Researcher: The target is ferrous iron transport protein A from Chloroflexota: MNDVLNQTFPLSQAASGQTVRLARIEAGKKLKHRLTELGLTPGVSLTVIQDNGGPLLVSVRDSRVALGRGMADKMFVVGD

The starting nanobody, numbered sequentially along its chain, is: EVQLVESGGGLVQAGGSLRLSCVASGITISDHEMAWYRQPPGNERDWVATIPGSSTYYADSVKGRFTVSRDNAKNTLYLQMNSLEPEDTATYYCWDFVDQIWGQGTLVTVSS

Co-folded model of the target and the binder:
Amino acid sequence: MNDVLNQTFPLSQAASGQTVRLARIEAGKKLKHRLTELGLTPGVSLTVIQDNGGPLLVSVRDSRVALGRGMADKMFVVGD
Amino acid sequence: EVQLVESGGGLVQAGGSLRLSCVASGITISDHEMAWYRQPPGNERDWVATIPGSSTYYADSVKGRFTVSRDNAKNTLYLQMNSLEPEDTATYYCWDFVDQIWGQGTLVTVSS
């Protein structure tokens, strides 16, 4: 069975305070490369710090990154 | 080199309308999530609207009055502002989430 697909959801739908693991990024080369430079690669854990209706603030490896919600829509995660 | 240049600001009476433009160079605007922010006098920069693709997102204070759009052929982001209120007085900035860059801003003053 495709358990990975059954558990994945867009990062933009994660709740404030939720810790998730990045499973895949469904984006073009430039955006993927940029996210990789920010430490956002498949397998990494990240925690949603703030979701106030605007940009999404996440924590990854002790760093804080502000993500546009459209960027977060393309980042698929699993619950951790 | 990536540049964002805002224009279209000015003085307008309450209830009026204004259209802001943000011309981008060094990027293809359709490939980047873009936003409008504003900074009221003496306050911090506040998020106004985001356009990640064909979808749009708005701060509650501007929903129904402001519309973000873009013209990919002109590489330009727009903010149509209707039913303007004195509280909308601010310097408006264009933002590129991918390149992490601001424009220089355009001042909008709404008089009562």

What is the site like?

Modeller: It includes the target's helical residues K30, L31, R34 and L38, a strand at V65 to L67 leading through G68 into a helix at R69 to K74, and a loop at G53 to P55. All structures and binding outcomes here are computational predictions, not measurements. The starting nanobody has no reliable placement on the target. Each trial alters the best design so far, the parent.

Researcher: Would Y57W in CDR2 with V98W in CDR3 be expected to raise or lower binding?

Modeller: Raise it, most likely, and both changes carry forward. A defined pose appears, with W98 against target K30, L31, R34 and M71, while W57 grazes target G53. The broad indole ring at 98 plausibly covers nonpolar surface that valine cannot, though the trial doesn't separate the changes.

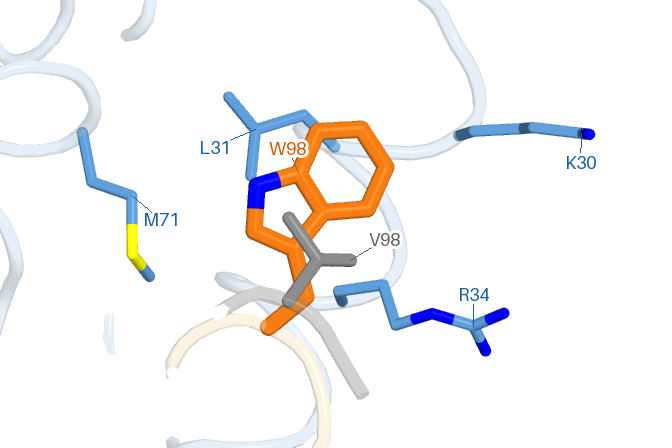
V98W beside target K30, L31, R34 and M71, with the old side chain gray, the new one orange and target residues blue. Only one of the repeated predictions is pictured each time, with dashes for its possible hydrogen bonds; the text follows the consensus of the predictions, so the two can differ.

Researcher: Does E33Q in CDR1 sacrifice binding strength?

Modeller: Yes, a large loss is predicted. The parent's E33 rests against target G68 and hydrogen-bonds to the backbone of R69, G70 and M71. With glutamine there is no dependable pose. A helix's first turn exposes backbone NH groups that suit a carboxylate, so a neutral amide is probably a poor substitute despite its similar shape.

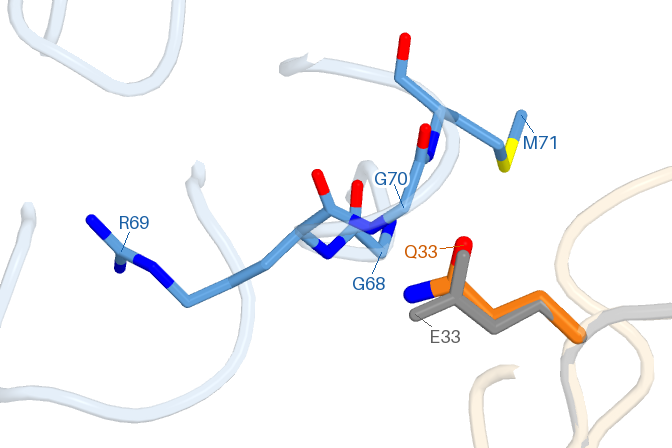
E33Q overlaid on the parent's pose, near target G68 to M71.

Researcher: How does T50D in CDR2 with Q100H in CDR3 change affinity?

Modeller: Probably lowers it. In the parent, T50 brushes target P55, while Q100 lies against target L38 and hydrogen-bonds to the A66 backbone. The variant's placement is uncertain. A charge near proline or a ring less able to reach that backbone could be responsible.

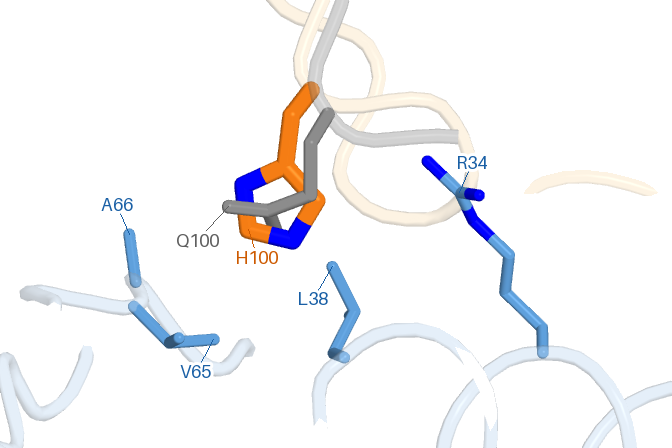
Q100H near target R34, L38, V65 and A66.

Researcher: Before I put W57L with W98S on the order sheet, does it hurt binding?

Modeller: Yes, predicted binding suffers. L57 gains contact with target R69, but S98 only skims L31, R34 and M71, and binder D99 loses its salt bridge to target R34. Losing the large ring at 98 is a plausible cause, though both tryptophans go together.

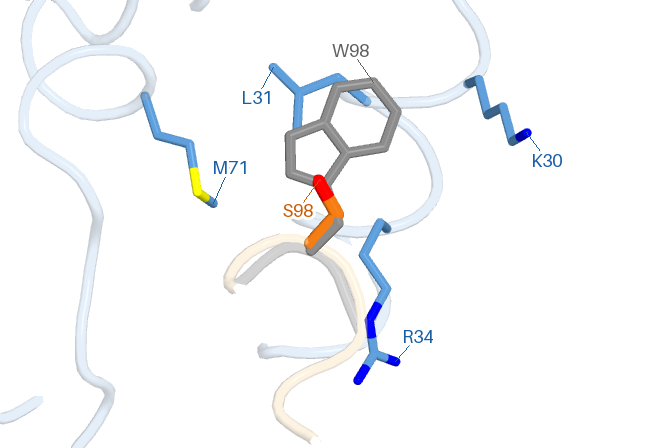
W98S near target K30, L31, R34 and M71.

Researcher: Is the CDR3 variant with D99T and Q100M a stronger or weaker binder than the parent?

Modeller: Much weaker, by prediction, with no settled pose. Threonine lacks the charge that pairs D99 with target R34. Methionine might suit target L38, but its side chain cannot donate a hydrogen bond to the A66 backbone. Either could matter.

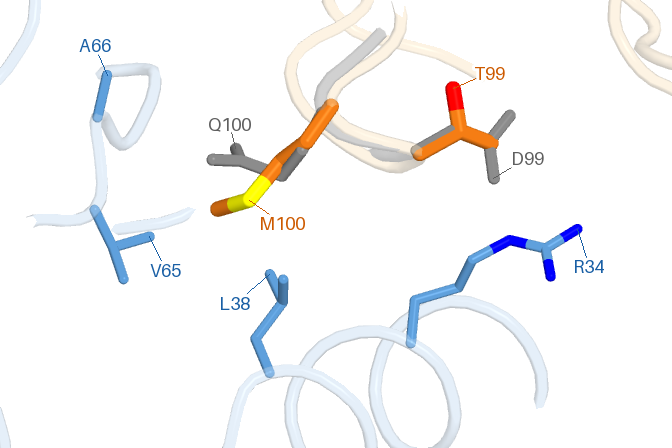
D99T and Q100M overlaid on the parent's pose, near target R34, L38, V65 and A66.

Researcher: I'm thinking about Q100R. Worth it?

Modeller: Probably, yes. A gain is predicted, and this becomes the parent. Like glutamine, arginine lies against target L38 and hydrogen-bonds to the A66 backbone, so those contacts alone don't explain the gain. Elsewhere, binder H32 gains a hydrogen bond to target K30, while W98 stops packing against target R34.

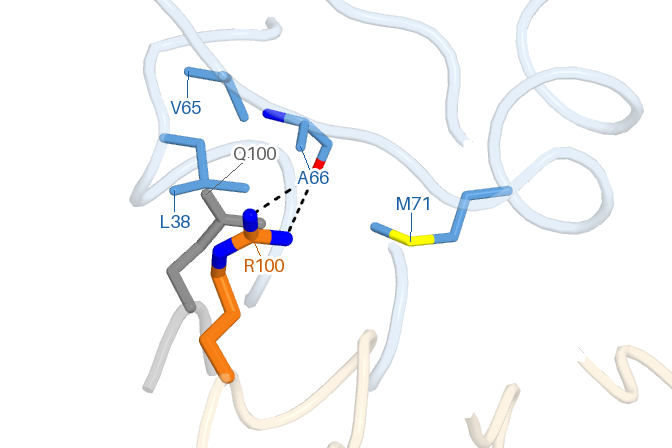
Q100R near target L38, V65, A66 and M71.

Researcher: Would E33I be expected to raise or lower binding?

Modeller: Lower it sharply, most likely. The model can no longer place the binder with confidence. Isoleucine's hydrocarbon side chain cannot accept the hydrogen bonds that E33 takes from the target backbone at R69 to M71.

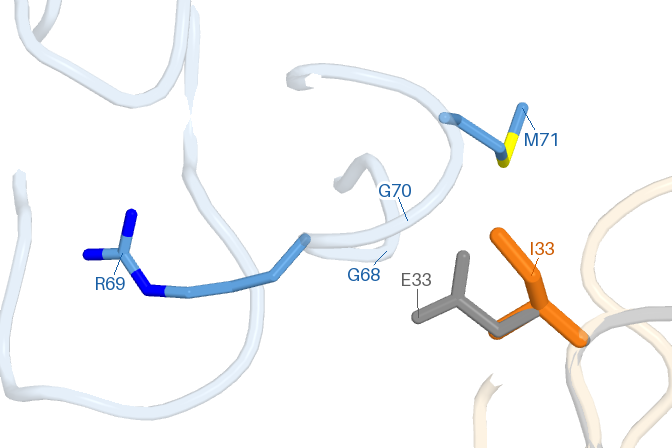
E33I overlaid on the parent's pose, near target G68 to M71.

Researcher: Does H32I with E33D, both in CDR1, sacrifice binding strength?

Modeller: Yes, a great deal in the prediction, and the pose becomes uncertain. Isoleucine cannot keep H32's hydrogen bond to target K30. Aspartate keeps the charge at 33 but may be too short to reach the target helix. Neither effect is isolated.

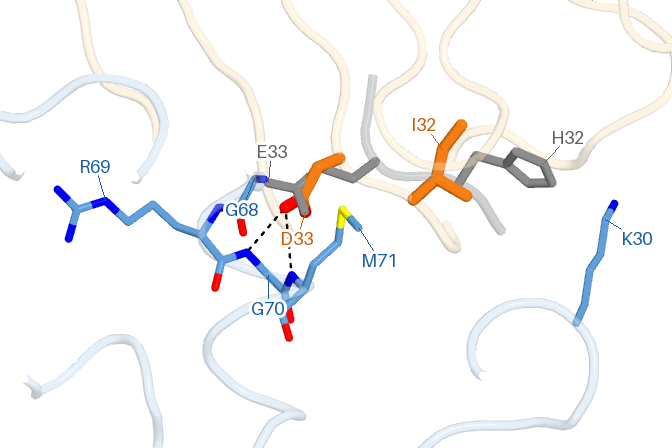
H32I and E33D near target K30 and G68 to M71.

Researcher: How does D99S change affinity?

Modeller: Probably lowers it greatly. In this parent, D99 forms salt bridges with target K30 and R34, plus a backbone hydrogen bond with R34. Serine makes only glancing contact with R34, and binder H32 loses its bond to K30 too. This single change suggests the negative charge helps hold the basic patch.

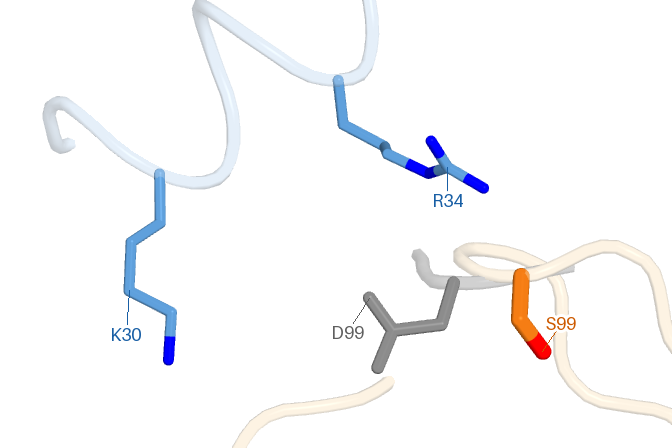
D99S near target K30 and R34.

Researcher: Before I order E33R, does it hurt binding?

Modeller: Yes, predicted binding suffers badly, and no clear pose emerges. Arginine brings a bulky, positive hydrogen-bond donor to the start of the target helix, where glutamate supplies an acceptor.

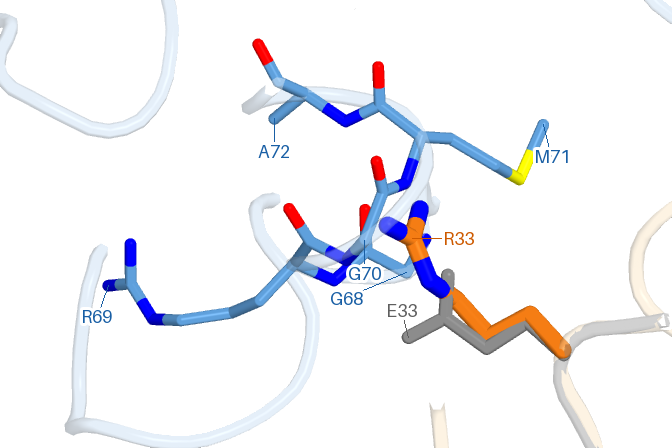
E33R overlaid on the parent's pose, near target G68 to A72.

Researcher: Is the CDR1 variant with I27L and E33K stronger or weaker than the parent?

Modeller: Far weaker in the model, with no reliable placement. The parent's I27 only brushes target K30, whereas lysine reverses the charge facing the target backbone at R69 to M71. Given the other results at 33, E33K is the likelier cause, though it isn't tested alone.

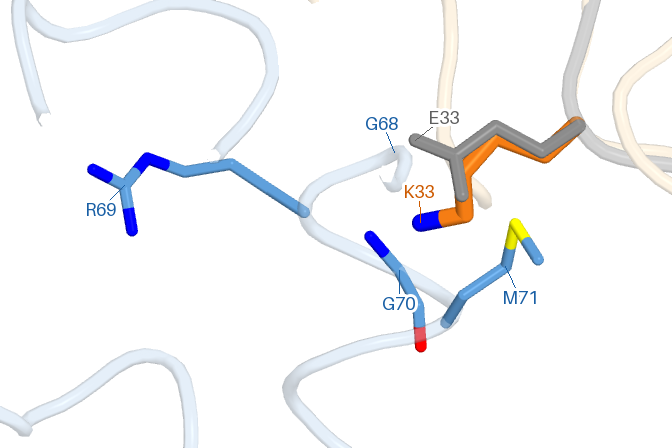
E33K overlaid on the parent's pose, near target G68 to M71.

Researcher: What about D99H with R100K? Worth it?

Modeller: Probably not; binding is predicted to fall steeply, and the pose is unresolved. Histidine offers no negative charge to target K30 and R34. Lysine stays positive but may not reproduce arginine's bond to the target A66 backbone.

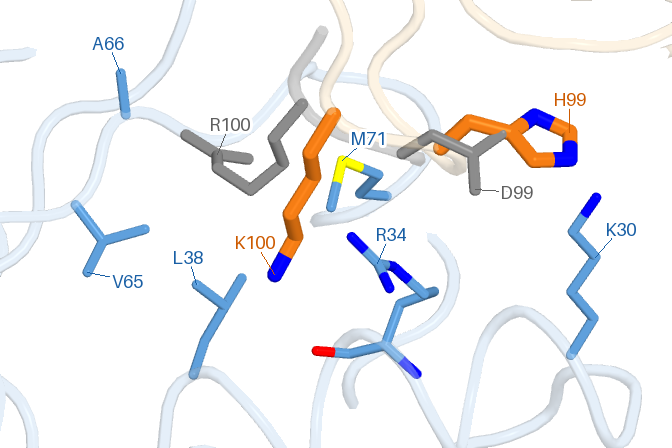
D99H and R100K overlaid on the parent's pose, near target K30, R34, L38 and A66.

Researcher: Would W98T with D99I be expected to raise or lower binding?

Modeller: Lower it a long way, most likely, leaving no trustworthy pose. The pair removes both the ring covering target L31 and M71 and the acid pairing with K30 and R34, so their shares of the loss are unknown.

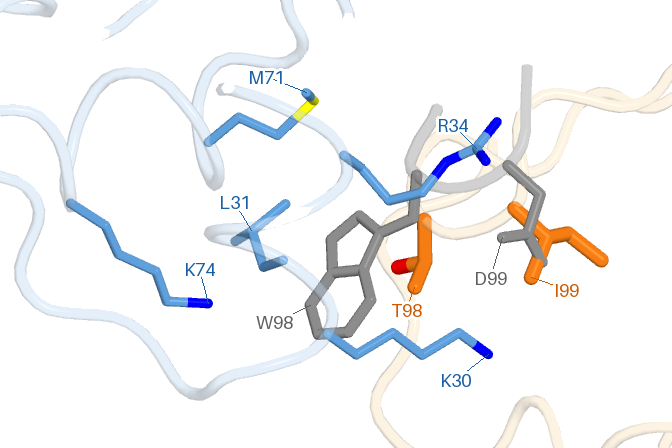
W98T and D99I overlaid on the parent's pose, near target K30, L31, R34 and M71.

Researcher: Does H32D sacrifice binding strength?

Modeller: No, predicted strength improves, and the change is kept. Histidine's hydrogen bond to target K30 gives way to a salt bridge. A second acid alongside binder D99 appears to suit this positive patch.

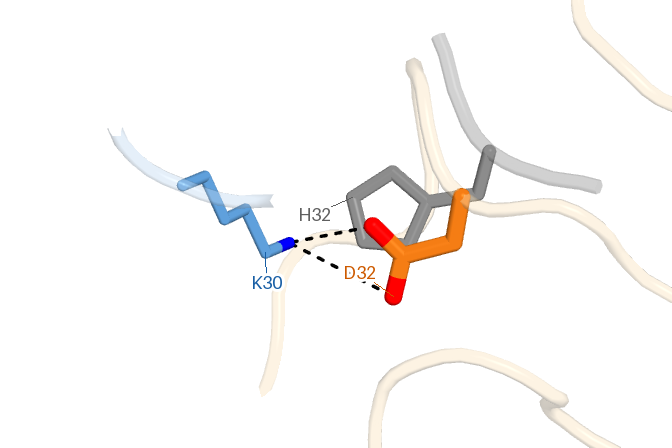
H32D beside target K30.

Researcher: How does D32E with R100Y change affinity?

Modeller: Probably lowers it substantially, and the placement becomes uncertain. Glutamate keeps the charge, but its extra length may fit target K30 less well. Tyrosine's rigid ring may not follow arginine's path past target L38 to the A66 backbone. The trial cannot tell these apart.

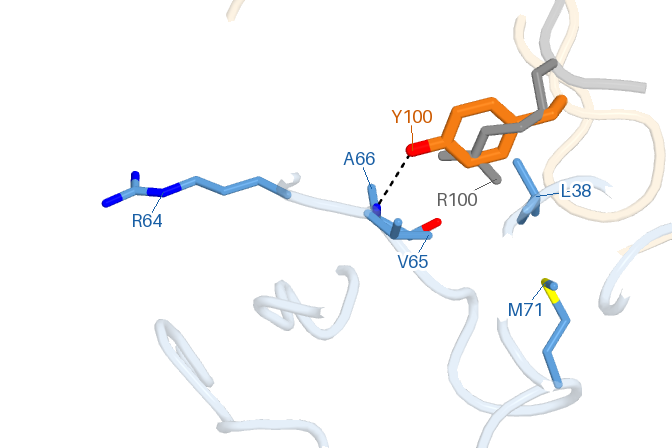
R100Y near target L38, R64, V65, A66 and M71.

Researcher: Before I order D31E in CDR1 with P52Q in CDR2, does it hurt binding?

Modeller: No, it is predicted to help, and both changes stay. D31 has no stable target contact, while E31 just reaches target K30. P52 only grazes target G70, whereas Q52's amide hydrogen-bonds to K74. Binder W57 gains contact with target G70, and binder F97 loses contact with A66. The new hydrogen bond may contribute, but neither change is isolated.

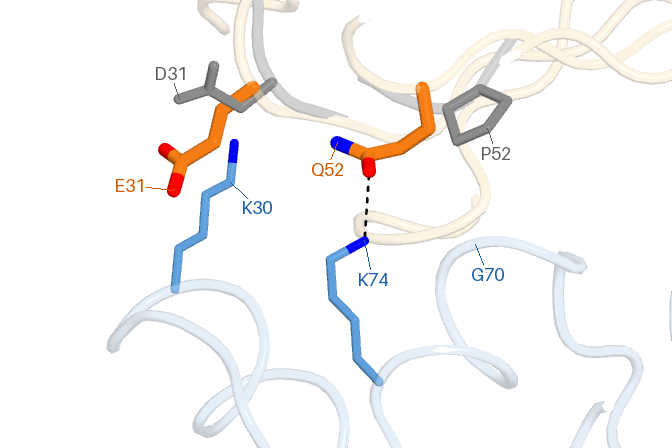
D31E and P52Q near target K30, G70 and K74.

Researcher: Which design is best overall?

Modeller: That last variant, carrying D31E, H32D, P52Q, Y57W, V98W and Q100R. It has a confident modelled interface and is predicted to bind far better than the start.

Its sequence is: EVQLVESGGGLVQAGGSLRLSCVASGITISEDEMAWYRQPPGNERDWVATIQGSSTWYADSVKGRFTVSRDNAKNTLYLQMNSLEPEDTATYYCWDFWDRIWGQGTLVTVSS

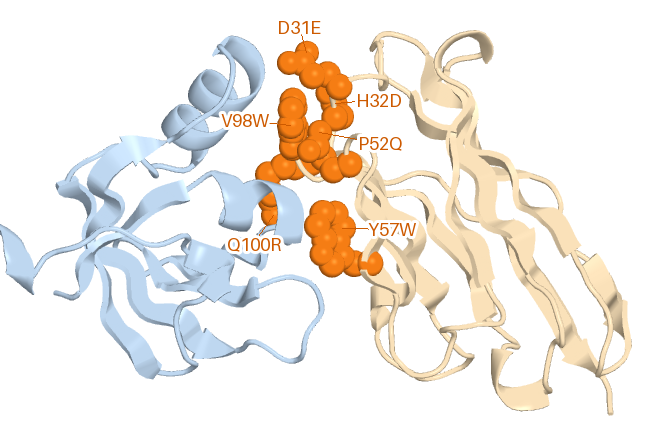
The final complex, with the target pale blue, the binder pale orange and side chains that differ from the start as orange spheres.

Researcher: What does this target want from a binder?

Modeller: The predictions favor glutamate at binder position 33, capping the target helix at R69 to M71, and aspartates at 32 and 99 facing the basic patch of K30 and R34. They favor a large aromatic at 98 over target L31 and M71, and arginine at 100, long enough to pass L38 and bond to the A66 backbone.

Around that core, binder Q52 reaches target K74 and W57 lies against R69 and G70, though neither is tested alone. Binder F97 covers target P55, L67, G68 and M71, and framework W47 meets G54 and P55; neither is ever varied.

Above all, the predictions argue against replacing E33 or removing the charge at 99. Shrinking W98 also looks unfavorable, though that evidence comes only from paired changes.